Engineer: The target is a bacterial EthD family reductase, possibly a single domain of it: SGAEPTIVLNVLYNEPSDPDAFERYYAETHLPLVDKIAGISRAVLTKGLPGPDGSKPPFYRTAQIFFADAAQMAASMGSPEGAAA

The starting nanobody, numbered sequentially rather than by an antibody scheme, is: QVQLVESGGGPVEAGGSLRLSCAASGRTSSIELLAWFRQAPGKEREFLSVLTVEGNSTSIADSVKGRFTMSRDPAKITVYLQMNGLKPEDTAVYYCAATKFEVEDAPDSEKYYFDWGQGTQVTVSS

Modelled complex:
Amino acid sequence: SGAEPTIVLNVLYNEPSDPDAFERYYAETHLPLVDKIAGISRAVLTKGLPGPDGSKPPFYRTAQIFFADAAQMAASMGSPEGAAA
Amino acid sequence: QVQLVESGGGPVEAGGSLRLSCAASGRTSSIELLAWFRQAPGKEREFLSVLTVEGNSTSIADSVKGRFTMSRDPAKITVYLQMNGLKPEDTAVYYCAATKFEVEDAPDSEKYYFDWGQGTQVTVSS
Repeated sequence: SGAEPTIVLNVLYNEPSDPDAFERYYAETHLPLVDKIAGISRAVLTKGLPGPDGSKPPFYRTAQIFFADAAQMAASMGSPEGAAA
Repeated sequence: QVQLVESGGGPVEAGGSLRLSCAASGRTSSIELLAWFRQAPGKEREFLSVLTVEGNSTSIADSVKGRFTMSRDPAKITVYLQMNGLKPEDTAVYYCAATKFEVEDAPDSEKYYFDWGQGTQVTVSS
């Protein structure tokens, strides 16, 4: 039936020492691996913006990975595809 | 997996119109964004338009604004690119692309799209 309880895996990335290298890894390696994980209902990718005074955001990037329930999250993240990501 | 198939390309005279279609099949319920890109000979691939499946909202690149319109069949995951006032510089292979990721920073960047059609050729003669 409905997936009213939703489990969210929050992924938080600190500022990398080389943002260009991180972005290449993220788009070319990490995201293709995440894309192969079955059972993810939604994935939201954000990039932190500087504050109004130019200050750095608390996290460089975040991702919210949604699953229908805890059993689905365990199955997805425990799969070969989940382990690779 | 998601399979995308473009159709509707072909030769057209300058000033003419074409309507491209992209039919999605497979695990379409996970698609968050559908987009059109094109690649002209000798050029890098160019973003044209993106549609958010959830909100059914669209965005279009400034270079084609007013001439191209993206839309979706409300009953299924089929998107269209209506191209009016075609010019020789619109000659390119047109691609449909999809991603399951809600990309908030750069939804126009091709690197976030992991499902791609084979492309359909549009050739605009003068």

Where do they meet?

Analyst: The nanobody's CDR3 lies against a target helix carrying Leu31 and Asp35, and along a strand from Arg42 to Lys47. All structures and outcomes here are computed predictions, not measurements.

Engineer: With that design as the baseline, what about phenylalanine 101 to tyrosine and phenylalanine 114 to leucine?

Analyst: The mutant is far less likely to bind, by the model, and has no reliable pose. In the baseline, Phe101 nestles among the target's Leu31, Val34, Asp35, Ala43 and Leu45, while Phe114 covers Leu31, Pro32 and Asp35. Either substitution could disturb this largely nonpolar patch.

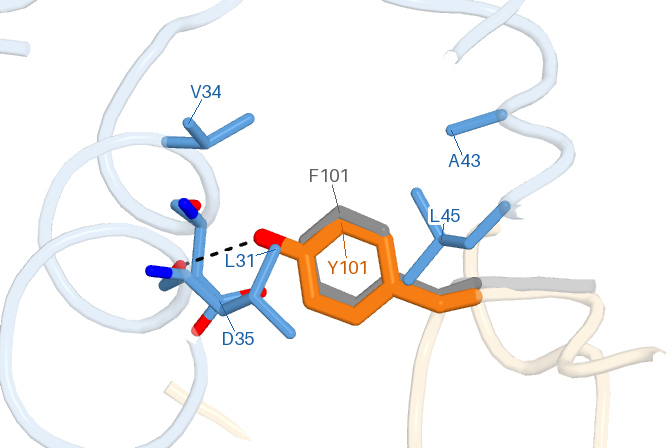
Phenylalanine 101 to tyrosine near target Leu31, Val34 and Leu45, with the old side chain gray, the new orange and target residues blue. Dashes in these pictures mark polar contacts in a single prediction; a bond that most other predictions lack is treated as absent in the text.

Engineer: Lysine 100 to arginine, phenylalanine 101 to isoleucine and lysine 111 to valine?

Analyst: These are expected to reduce affinity sharply. Lys100 normally hydrogen-bonds to the backbone of target Asp35, and Lys111 touches target Ala27. The mutant's placement is uncertain, but branched isoleucine may fit the space for Phe101 poorly.

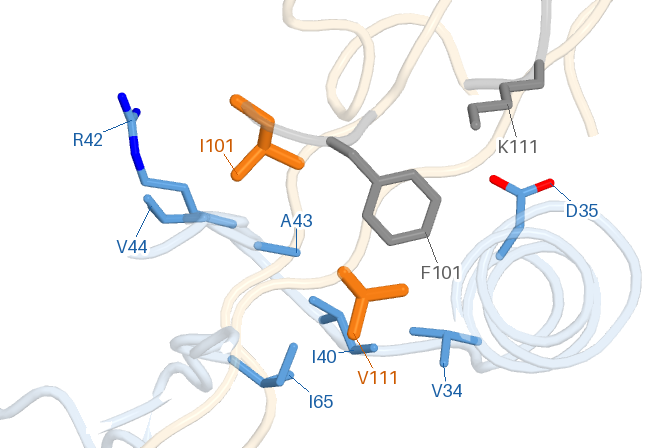
Phenylalanine 101 to isoleucine and lysine 111 to valine, overlaid on the earlier pose, with target Val34, Asp35 and Ala43.

Engineer: Glutamate 32 to aspartate, phenylalanine 101 to asparagine and phenylalanine 114 to tyrosine?

Analyst: Binding becomes much less likely, by the model, with no dependable pose. The binder's Glu32 has no steady contact to lose, so I suspect the ring positions, particularly polar asparagine in nonpolar surroundings.

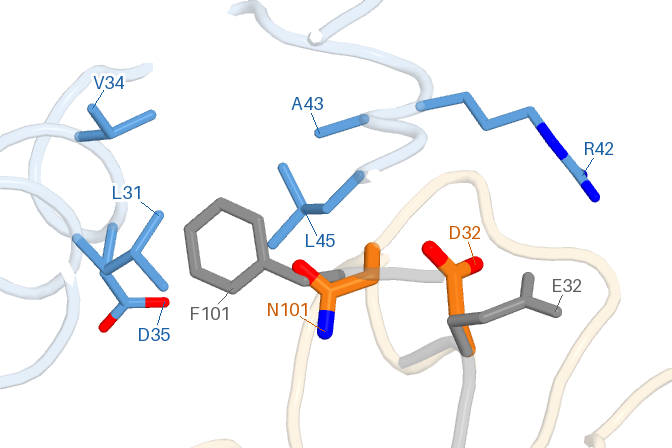
Phenylalanine 101 to asparagine and glutamate 32 to aspartate, overlaid on the earlier pose, with target Leu31, Arg42 and Leu45.

Engineer: Glutamate 32 to serine with phenylalanine 101 to tryptophan?

Analyst: That pair is expected to reduce affinity. Trp101 keeps most of phenylalanine's neighbors but loses target Leu31, perhaps because the larger ring sits differently. Ser32 makes no steady contact.

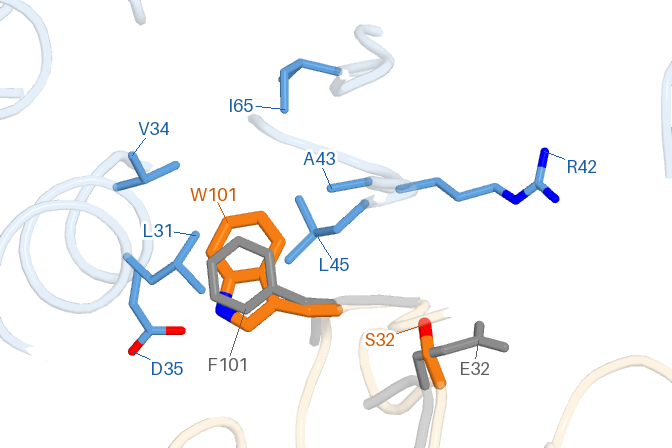
Phenylalanine 101 to tryptophan and glutamate 32 to serine, with target Leu31, Val34 and Arg42.

Engineer: Lysine 111 to valine with phenylalanine 114 to glutamine?

Analyst: Predicted affinity falls steeply, and the model cannot place the mutant confidently. Valine may fall short of target Ala27, and glutamine is probably a poor cover for Leu31 and Pro32.

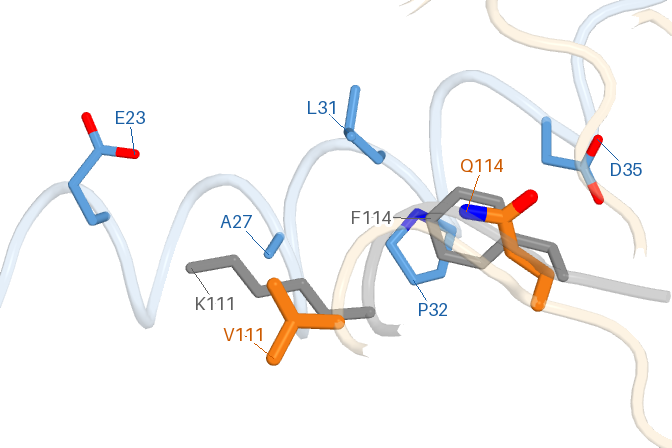
Phenylalanine 114 to glutamine and lysine 111 to valine, with target Ala27, Leu31 and Pro32.

Engineer: Glutamate 54 to methionine, phenylalanine 101 to aspartate and tyrosine 112 to glutamate?

Analyst: By the model, this mutant is far less likely to bind, and its pose is unresolved. Glu54 only grazes target Arg42, but Tyr112 rests on target Leu31 and hydrogen-bonds to Arg61. Replacing both rings beside Leu31 with acids is plausibly costly.

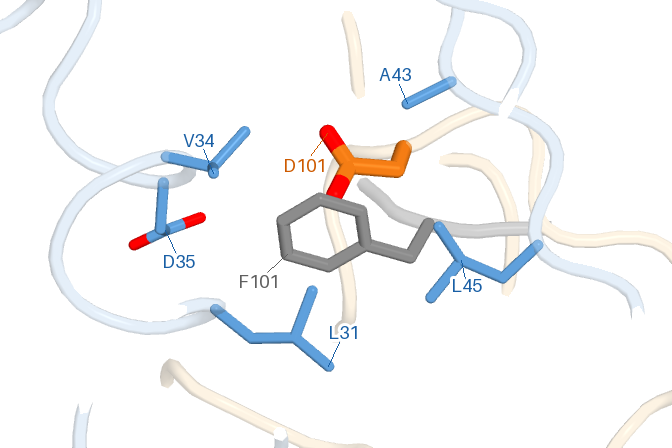
Phenylalanine 101 to aspartate, overlaid on the earlier pose, with target Leu31, Val34 and Asp35.

Engineer: Lysine 100 to asparagine with glutamate 104 to tyrosine?

Analyst: Expected affinity is about unchanged, so the baseline stays. Asn100 still hydrogen-bonds to target Asp35. Tyr104 loses target Thr46 but keeps Val44 and the backbone hydrogen bond with Leu45.

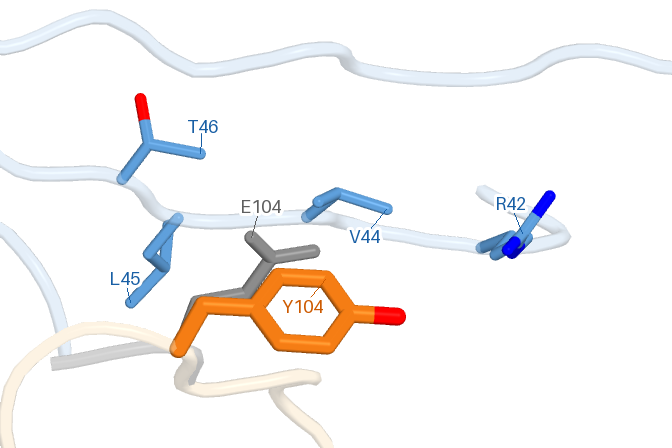
Glutamate 104 to tyrosine, with target Val44, Leu45 and Thr46.

Engineer: Glutamate 54 to glutamine with glutamate 104 to serine?

Analyst: The mutant is about as likely to bind, by the model, and is not kept. Gln54 has no steady contact. Ser104 loses target Val44 but retains Thr46 and adds hydrogen bonding to the Leu45 backbone. Position 104 seems to work mainly through its own backbone.

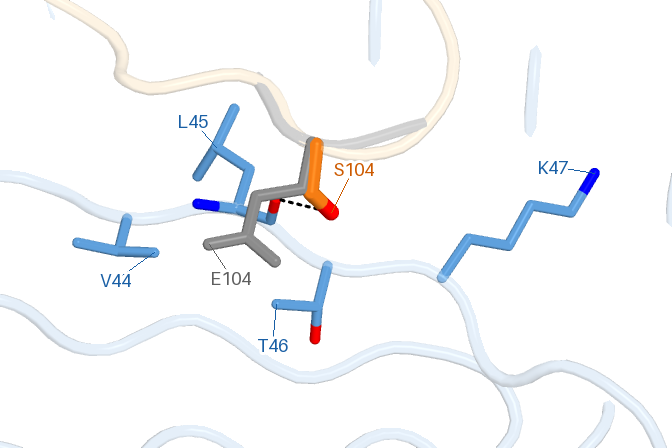
Glutamate 104 to serine, with target Val44, Leu45 and Thr46.

Engineer: Glutamate 54 to arginine with glycine 55 to threonine?

Analyst: Together they are expected to enhance affinity, and this becomes the baseline. Arg54, in CDR2, lies against target Arg42, while Thr55 makes no steady contact and Phe114 loses target Asp35. Arginines can stack despite their like charges, but the contacts don't clearly explain the gain.

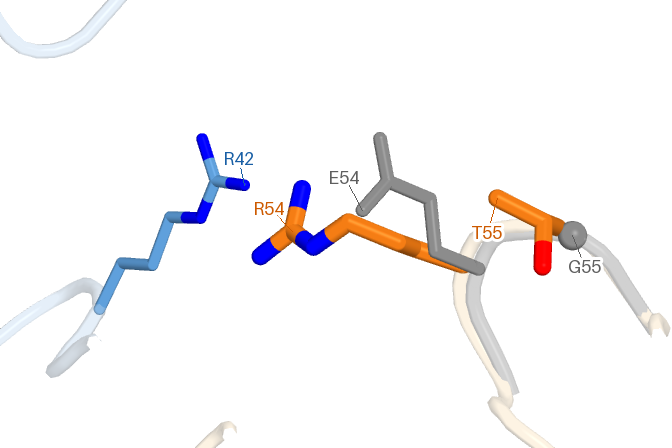
Glutamate 54 to arginine and glycine 55 to threonine, with target Arg42.

Engineer: Phenylalanine 101 to threonine with tyrosine 112 to glycine?

Analyst: A large drop in affinity is expected, and no trustworthy pose emerges. Such small residues presumably cannot replace the rings against target Leu31, and glycine has no side chain to reach Arg61.

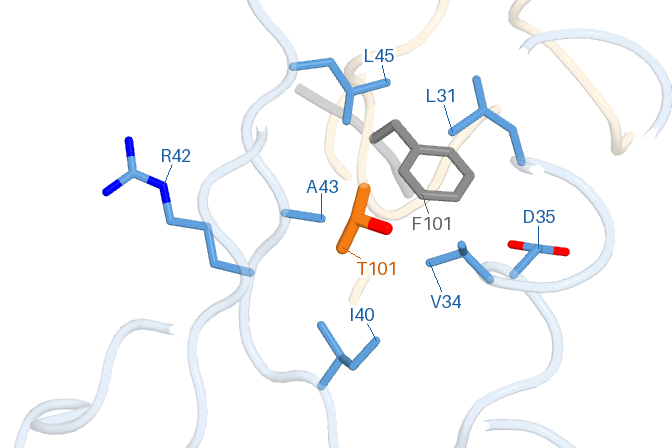
Phenylalanine 101 to threonine, overlaid on the earlier pose, with target Leu31, Val34 and Leu45.

Engineer: Aspartate 105 to serine with phenylalanine 114 to leucine?

Analyst: This one is much less likely to bind, by the model. Ser105 gives up aspartate's salt bridge with target Arg61 and its contact with Lys47. Leu114 touches Pro32 and Asp35 but misses Leu31. Both losses may matter.

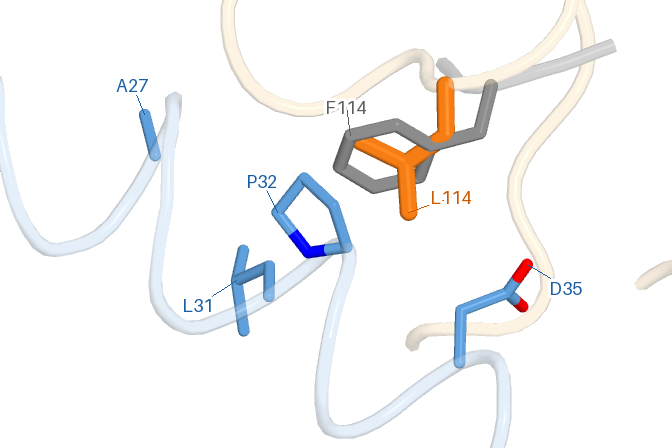
Phenylalanine 114 to leucine, with target Leu31, Pro32 and Asp35.

Engineer: Arginine 54 to lysine with phenylalanine 114 to aspartate?

Analyst: They are expected to reduce affinity greatly, and the pose is unreliable. Lysine keeps the charge but lacks arginine's flat end. Aspartate would put an acid beside target Leu31 and near Asp35, which seems the likelier problem.

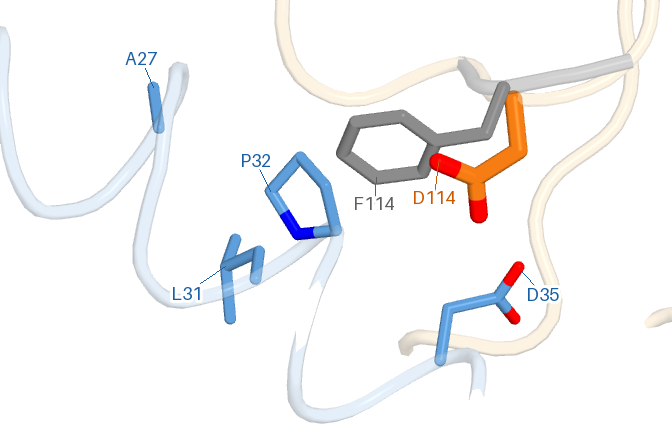
Phenylalanine 114 to aspartate, with target Leu31, Pro32 and Asp35.

Engineer: Glutamate 32 to aspartate with tyrosine 112 to methionine?

Analyst: The model makes binding less likely. Met112 still touches target Leu31 but loses the hydrogen bond to Arg61, suggesting that tyrosine's hydroxyl helps. The binder's Asp32 loses glutamate's faint contact with target Ser41 and Arg42. Phe114 regains target Asp35, while Lys100 loses the salt bridge it makes there in this baseline.

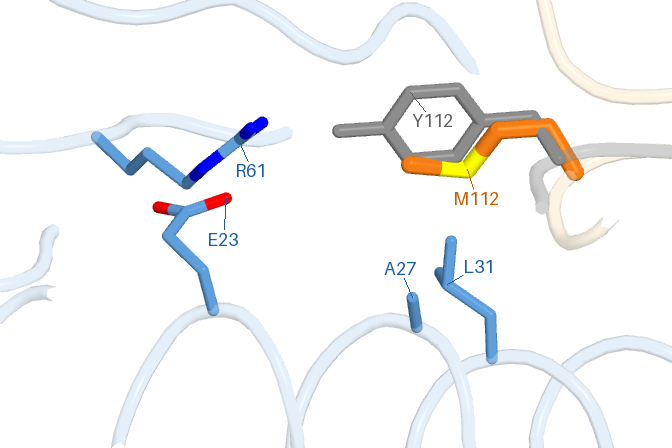
Tyrosine 112 to methionine, with target Leu31 and Arg61.

Engineer: Arginine 54 to threonine, glutamate 102 to phenylalanine and phenylalanine 114 to glutamine?

Analyst: Expected affinity is far lower. Phe102 keeps the backbone hydrogen bonds to target Ala43 and Leu45 but loses glutamate's salt bridge with Arg42, which Thr54 only brushes. Gln114 trades target Leu31 and Pro32 for Asp35, and Glu104 loses Val44 and Thr46. A new salt bridge from the binder's Glu32 to Arg42 apparently cannot compensate.

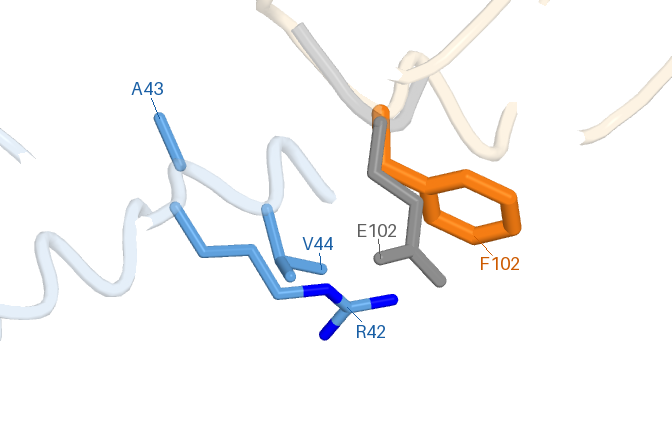
Glutamate 102 to phenylalanine, with target Arg42, Ala43 and Val44.

Engineer: Lysine 100 to methionine with phenylalanine 114 to tyrosine?

Analyst: This mutant is more likely to bind, by the model, and takes over as the baseline. Met100 gives up lysine's polar bonds with target Asp35, but stays against it and reaches nonpolar Ile40. Tyr114 keeps target Leu31 and Pro32 and hydrogen-bonds to the Ala27 backbone. Either substitution could be responsible.

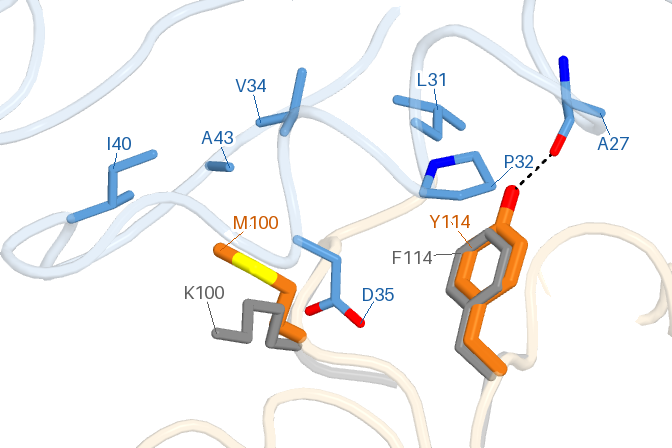
Phenylalanine 114 to tyrosine and lysine 100 to methionine, with target Ala27, Leu31, Asp35 and Ile40.

Engineer: Glutamate 32 to glycine, lysine 111 to arginine and tyrosine 114 to phenylalanine?

Analyst: The combination is expected to enhance affinity and is kept. Arg111 touches target Ala27 as lysine does, Gly32 makes no steady contact, and Glu102 gains packing against target Arg42. Phe114 keeps Leu31 and Pro32 without tyrosine's hydrogen bond, so that bond appears dispensable. The contacts don't single out a cause.

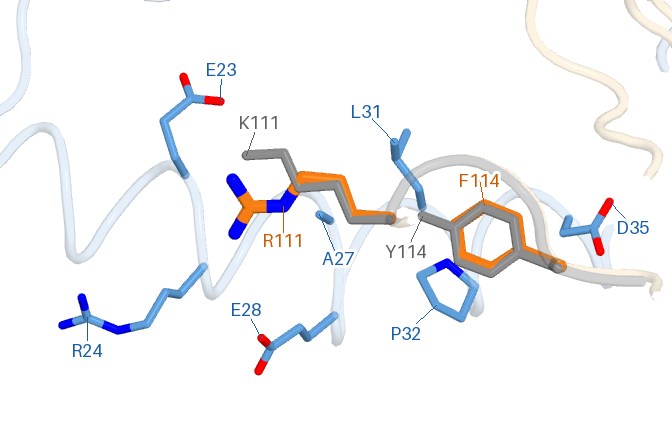
Tyrosine 114 to phenylalanine and lysine 111 to arginine, with target Ala27, Leu31 and Pro32.

Engineer: Which design comes out best?

Analyst: That last mutant, carrying Gly32, Arg54, Thr55, Met100 and Arg111: QVQLVESGGGPVEAGGSLRLSCAASGRTSSIGLLAWFRQAPGKEREFLSVLTVRTNSTSIADSVKGRFTMSRDPAKITVYLQMNGLKPEDTAVYYCAATMFEVEDAPDSERYYFDWGQGTQVTVSS

By the model, it is far more likely to bind than the starting design. Its interface is confidently predicted, and includes hydrogen bonds from the binder's unchanged Arg27 to the backbone of target Asp35 and Ile37.

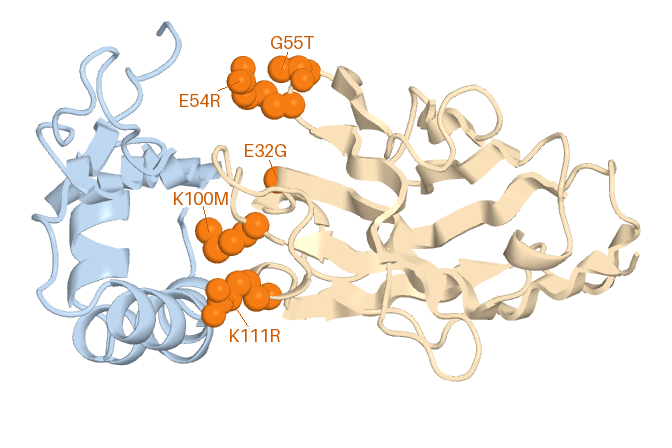
The final complex, with the target pale blue, the binder pale orange and side chains differing from the start as orange spheres.

Engineer: So what does this target want?

Analyst: The predictions favor aromatic rings around its Leu31: phenylalanine at binder position 101, phenylalanine or tyrosine at 114, and tyrosine at 112, which also reaches target Arg61. Along the strand, they favor backbone pairing through positions 102 and 104, with Glu102 and Asp105 meeting target Arg42 and Arg61. The side chain at 104 can vary. Methionine at 100 and arginines at 54 and 111 suit the best design, though none is tested alone.

The predictions argue against replacing Phe101, even with another ring, against nonaromatic residues at 112 or 114, and against removing the acids at 102 and 105. Because every mutant combines substitutions, these preferences remain inferences.